The starting design was an 86-residue minibinder set against the major tail protein.

Target sequence: MKDYTYTIEVKGKTKKKTVLTFFYKGEKFGTRTSTKPPEAFEAYAVVEEPGQAPGILAVGKIKTCEQNTREMNNFYSRTGRQEKAFTILLK

Starting binder sequence: SFDLENINVDDLSKKELKELRKEIKAMARELAAKAGIENPSDDEAHSVVNGALDEAREAGDKKGDRKLRALLYSLFQVEREEKRSQ

All structures and outcomes described here are computed predictions, and none has been tested experimentally.

The binder met the target in three places. Its N-terminal loop ran along a target strand, where binder residues E5, N6 and D11 hydrogen-bonded to the stretch from R32 to T35. Its second helix laid H46 and N50 against target F75, and paired D43, D54 and R57 with the target's R78, R81 and E49, respectively. Its third helix set Y73 and F76 against a largely hydrophobic surface of target strands and helix, flanked by polar contacts from binder R69, Q77 and R80.

## Mutant 1: position 6

The first replacement was N to F at position 6, in the binder's loop, where the asparagine had hydrogen-bonded to target T33. It is expected to make little difference. The ring rested on target T31, perhaps compensating for the lost hydrogen bonds, and the starting sequence remained the working design.

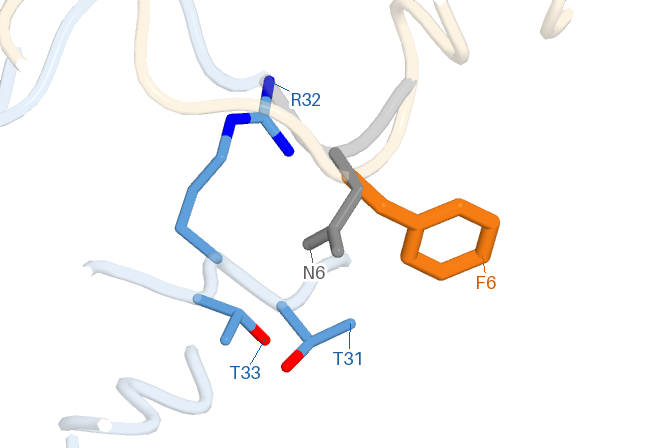
N to F at position 6 beside target T31, R32 and T33, with the old side chain gray, the new one orange and target residues blue. Here and below, any dashes link polar atoms that lie close in one sampled model; the text counts only contacts that most of the models share.

## Mutant 2: position 84

R to K at position 84 changed a third-helix residue that had no lasting contact with the target. This is expected to help, and K84 entered the working design. The lysine had no steady partner either. Elsewhere, binder L72 settled against target M72 and binder D43 lost its salt bridge, but these shifts did not clearly explain the gain.

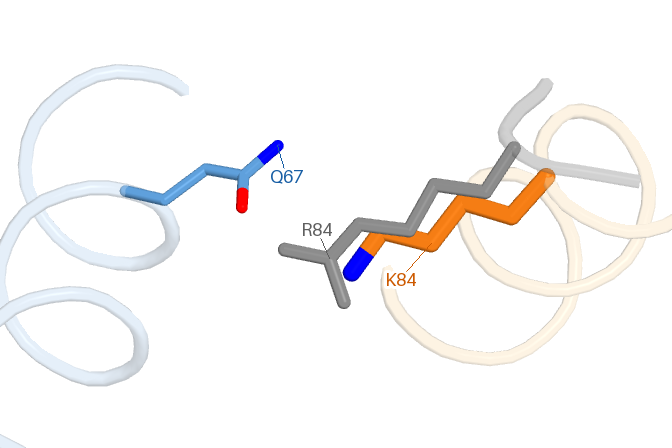
R to K at position 84, shown with target Q67.

## Mutant 3: position 69

R to M at position 69 replaced a third-helix arginine that had formed a salt bridge with target E49 and a hydrogen bond to the backbone of target A53. The change is expected to hurt badly and was dropped. The binder shifted, bringing the methionine against target N68 and E71 and taking binder N50 away from its partners. The arginine's polar contacts probably helped fix the binder's orientation.

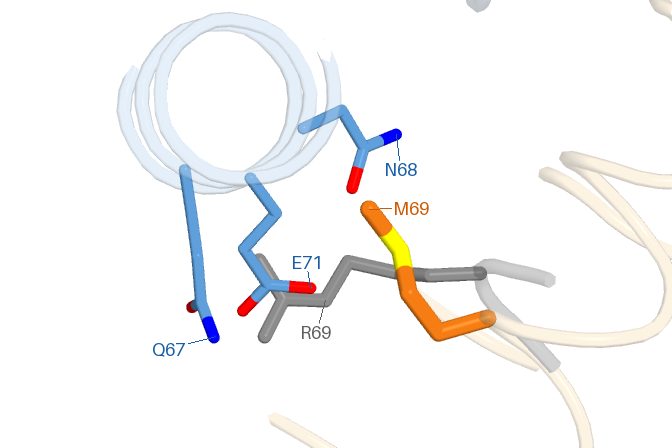
R to M at position 69 near target Q67, N68 and E71, with the old binder overlaid on the new pose.

## Mutant 4: position 8

In the binder's loop, N to V at position 8 replaced a residue that had only grazed target T33, S34, F41 and V59. The valine is expected to help, and it joined K84 in the working design. It nestled against target R32 and S34, while binder N6 gained a backbone-to-backbone hydrogen bond with target T33 and the D43 salt bridge returned. Valine favors an extended backbone, which may have aligned the loop with the target strand.

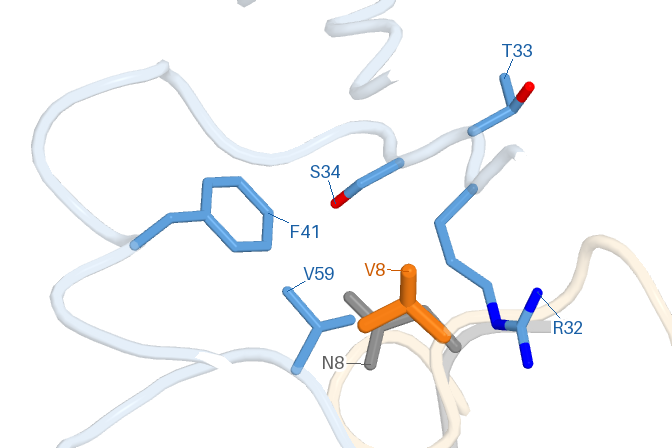
N to V at position 8 among target R32, T33, S34, F41 and V59.

## Mutant 5: position 69

Next came R to I at position 69, where the arginine now bonded to the backbones of target V47 and A53 besides pairing with E49. Isoleucine is expected to hurt severely, so R69 stayed. The mutant could not be placed reliably on the target, leaving its contacts unknown. Like methionine, isoleucine lacks the charge and hydrogen-bond donors that this site appeared to need.

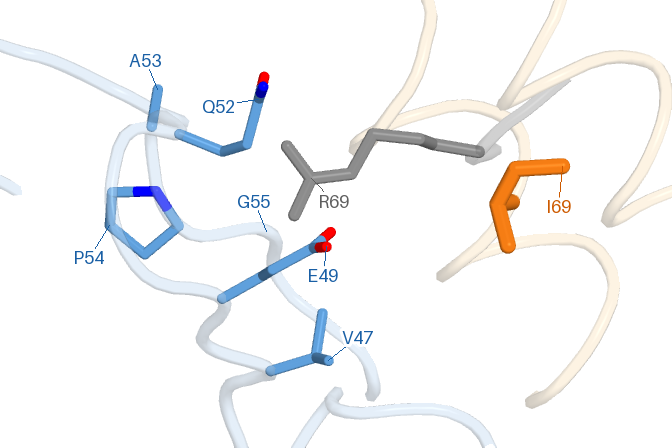
R to I at position 69, with target V47, E49 and Q52 through G55.

## Mutant 6: position 73

Y to R at position 73 altered the middle of the third helix's contact face. The tyrosine had lain against target V47, G55, I56, L57 and M72 and hydrogen-bonded to E49. This replacement is expected to hurt greatly and was not kept. Of those partners, arginine retained only L57, suggesting that a flexible, charged chain suited the hydrophobic patch poorly.

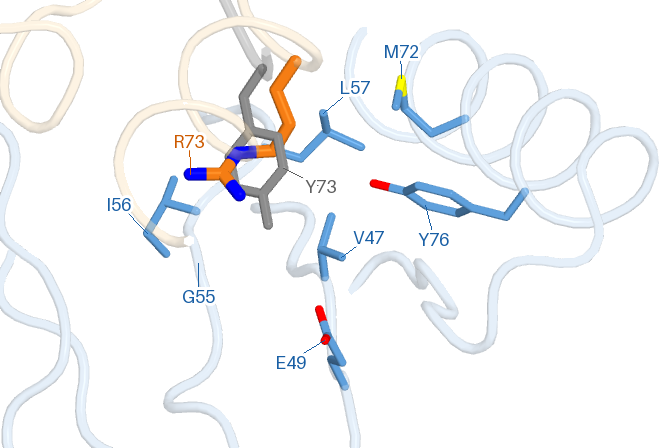
Y to R at position 73, with target V47, E49, I56, L57 and M72.

## Mutant 7: position 76

One helical turn along, F to K at position 76 replaced a ring that had rested on target E71, M72 and F75. Lysine is expected to hurt, and F76 was retained. The new side chain reached E71 and M72 but lost F75, and its charge sat near target R78. Both lost packing and repulsion may have contributed.

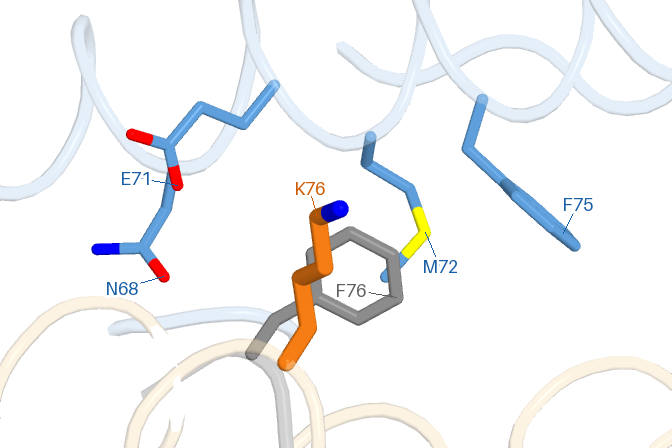
F to K at position 76, facing target N68, E71, M72 and F75.

## Mutant 8: position 76

F to L at position 76 exchanged the same ring, with its contacts to target E71, M72 and F75, for a smaller hydrophobic group. This too is expected to hurt and was set aside. Leucine touched target N68, E71 and M72 but missed F75. Since it added no charge, the lost aromatic contact was a plausible cause common to both mutants.

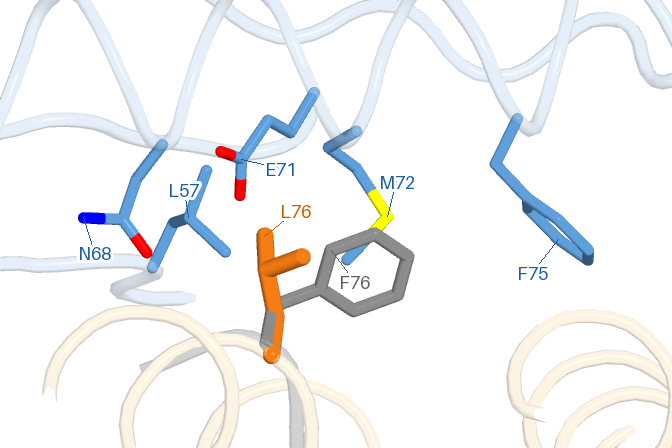
F to L at position 76, with target L57, N68, E71, M72 and F75.

## Mutant 9: position 73

Y to I at position 73 put a branched aliphatic side chain where tyrosine had spanned the target's strands and M72. It is expected to hurt substantially, and the working design kept Y73. Isoleucine met only target L57, and some contacts in the binder's loop also disappeared. Hydrophobicity without the ring's reach was apparently insufficient.

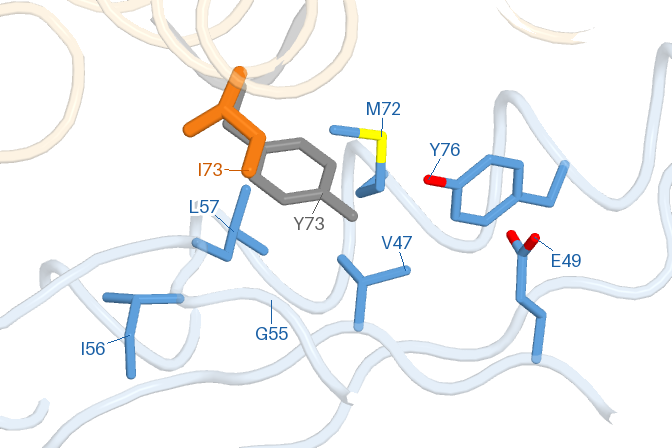
Y to I at position 73 among target V47, E49, I56, L57 and M72.

## Mutant 10: position 73

With Y to M at position 73, an unbranched chain replaced the tyrosine that had covered the hydrophobic patch and bonded to target E49. Methionine is expected to hurt, though less than arginine or isoleucine, and was not adopted. It preserved contact with target V47, I56 and L57 but lost G55, M72 and E49. Being both long and nonpolar probably let it fill part of the ring's space.

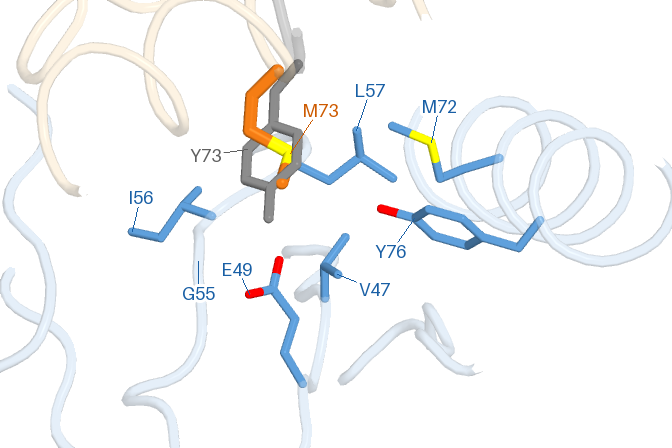
Y to M at position 73, with target V47, E49, G55 through L57 and M72.

## Mutant 11: position 6

N to L at position 6 removed an asparagine that by now touched target R32 and bonded to T33 through both backbone and side chain. The replacement is expected to hurt, so N6 stayed. Leucine kept the backbone bond and touched target T31, but lost the side-chain bonds. Those losses may have mattered more with V8 present, although the earlier, neutral phenylalanine mutant differed in both side chain and background.

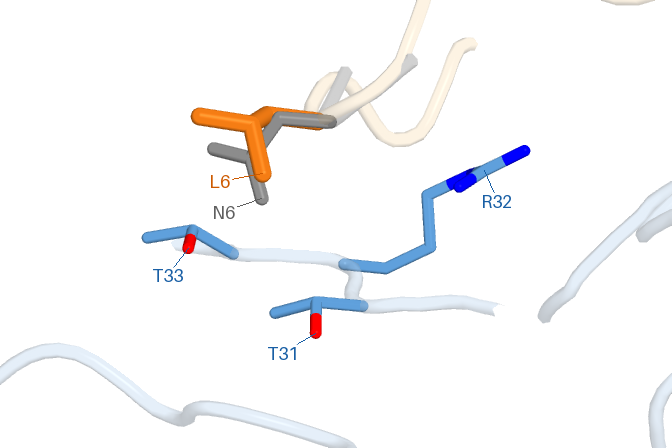
N to L at position 6 alongside target T31, R32 and T33.

## Mutant 12: position 72

L to A at position 72 shortened a third-helix residue that had only brushed target M72 and Y76. No appreciable effect is expected, and the working design was unchanged. Alanine still skimmed M72. Although some hydrogen bonds from binder N6 and R69 disappeared, the leucine's bulk seemed to contribute little.

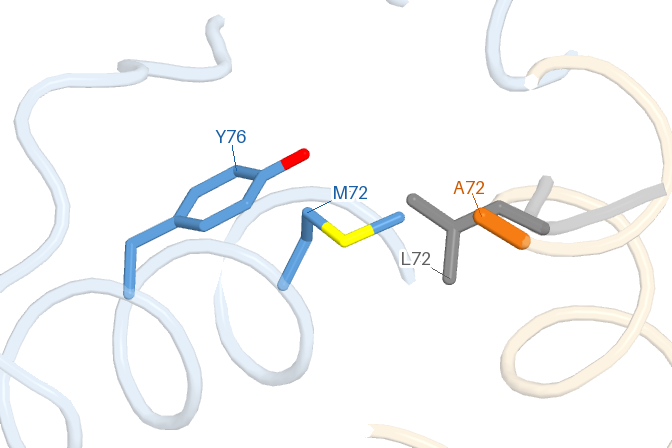
L to A at position 72 near target M72 and Y76.

## Mutant 13: position 8

V to D at position 8 introduced a charge where valine had sat against target R32 and S34. Aspartate is expected to hurt badly and was discarded. It formed a salt bridge with target K36, as did binder D11, but binder N6 and I7 lost hydrogen bonds to the target strand. The new charge pairing may have drawn the loop out of alignment.

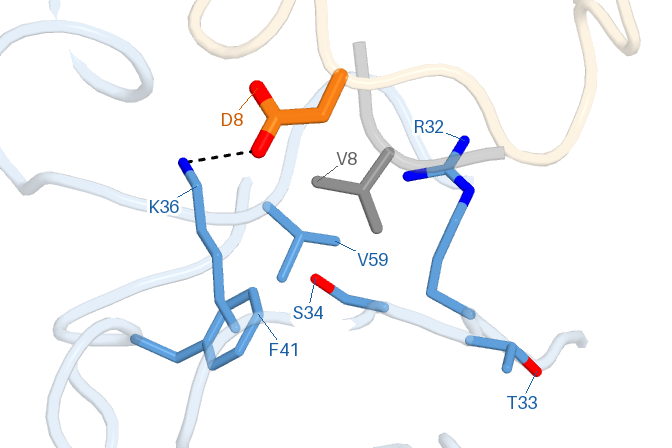
V to D at position 8, with target R32 through S34, K36, F41 and V59.

## Mutant 14: position 43

On the second helix, D to A at position 43 removed the binder's salt bridge to target R78. This is expected neither to help nor to hurt, and D43 remained. Alanine made no lasting target contact. The salt bridge was apparently dispensable, as often happens when water competes for the charges.

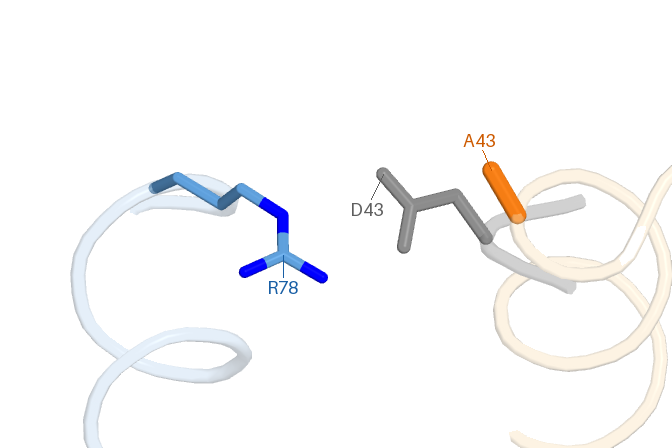
D to A at position 43, shown with target R78.

## Mutant 15: position 57

R to H at position 57 changed a second-helix residue that had paired with target E49 and leaned on Q52. Histidine is expected to hurt and was not carried forward. It touched and hydrogen-bonded to Q52 but lost E49, probably because it is shorter and mostly uncharged. Binder R69 also lost its bond to the backbone of target V47.

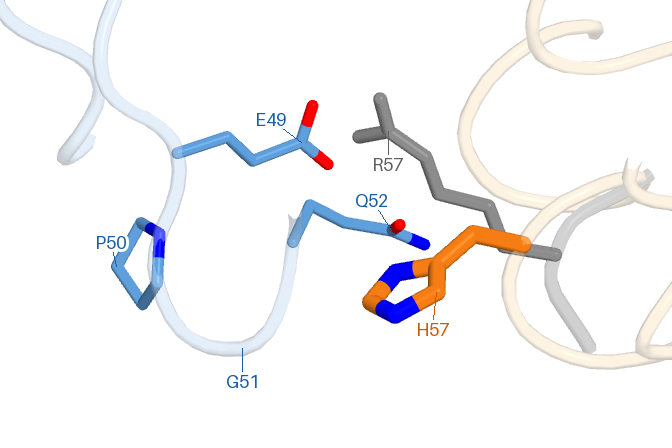
R to H at position 57 beside target E49 through Q52.

## Mutant 16: position 80

R to N at position 80 replaced a third-helix arginine that, in the working design, lay against target E71 and formed a salt bridge with it. The change is expected to help greatly, and it was kept. Asparagine fitted against target Q67, N68 and E71 and hydrogen-bonded to N68, while binder K83 took over the salt bridge. The shorter side chain may have let the helices fit together better, outweighing hydrogen bonds lost at binder N6.

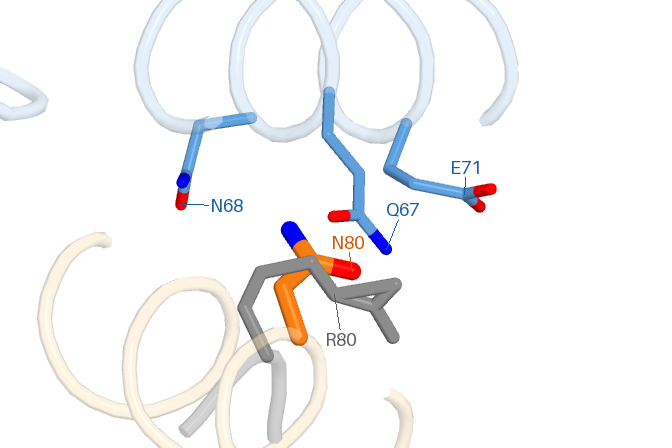
R to N at position 80, facing target Q67, N68 and E71.

## Mutant 17: position 73

Y to I at position 73 was repeated with N80 present, the tyrosine still covering its hydrophobic patch and bonding to target E49. Again it is expected to hurt severely, and it was dropped. Isoleucine reached only target L57, so the gain at position 80 did not appear to lessen the need for the ring.

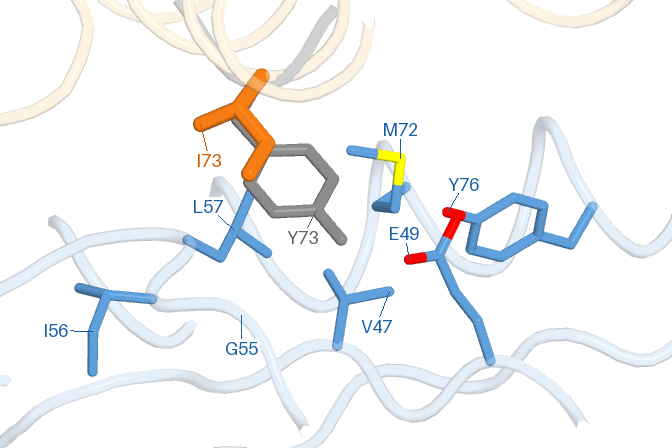
Y to I at position 73, shown with target V47, E49, I56, L57 and M72.

## The resulting design

The best design was mutant 16, which combined N to V at position 8, R to N at position 80 and R to K at position 84. Together these are expected to help greatly relative to the start, and the interface was predicted with confidence. In this complex, binder V8 also reached target F41 and V59, and binder K84 hydrogen-bonded to target T64.

Final binder sequence: SFDLENIVVDDLSKKELKELRKEIKAMARELAAKAGIENPSDDEAHSVVNGALDEAREAGDKKGDRKLRALLYSLFQVENEEKKSQ

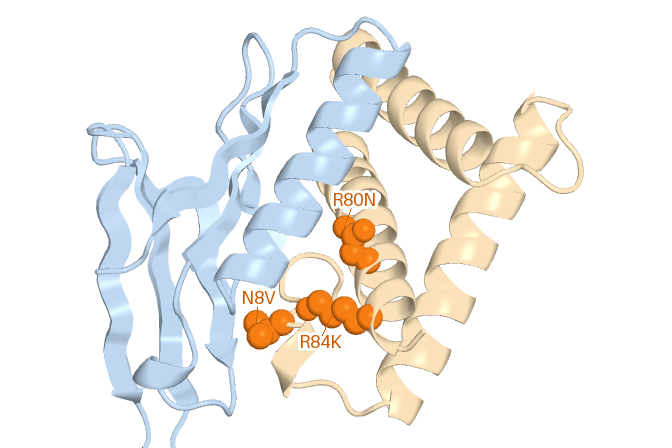
The whole final complex, with the target pale blue, the binder pale orange and side chains that differ from the start as orange spheres.

## What the target wants from a binder

The predictions favored an aromatic center on the binder's third helix, with tyrosine at 73 spanning the patch around target L57 and phenylalanine at 76 reaching target F75. Beside it, they favored arginines at binder positions 57 and 69, both paired with target E49, with R69 also bonding to the target backbone. Compact side chains did well on either flank: valine at binder position 8 against the target strand, and asparagine at 80 against the target helix. Lysine was preferred to arginine at 84, for unclear reasons.

Binder positions 43 and 72 tolerated alanine, whereas position 6 gave mixed results and nothing tried there surpassed asparagine. The predictions argued against giving up either aromatic ring, removing the positive charges near target E49, or placing an acidic residue at binder position 8, even one that gains a salt bridge.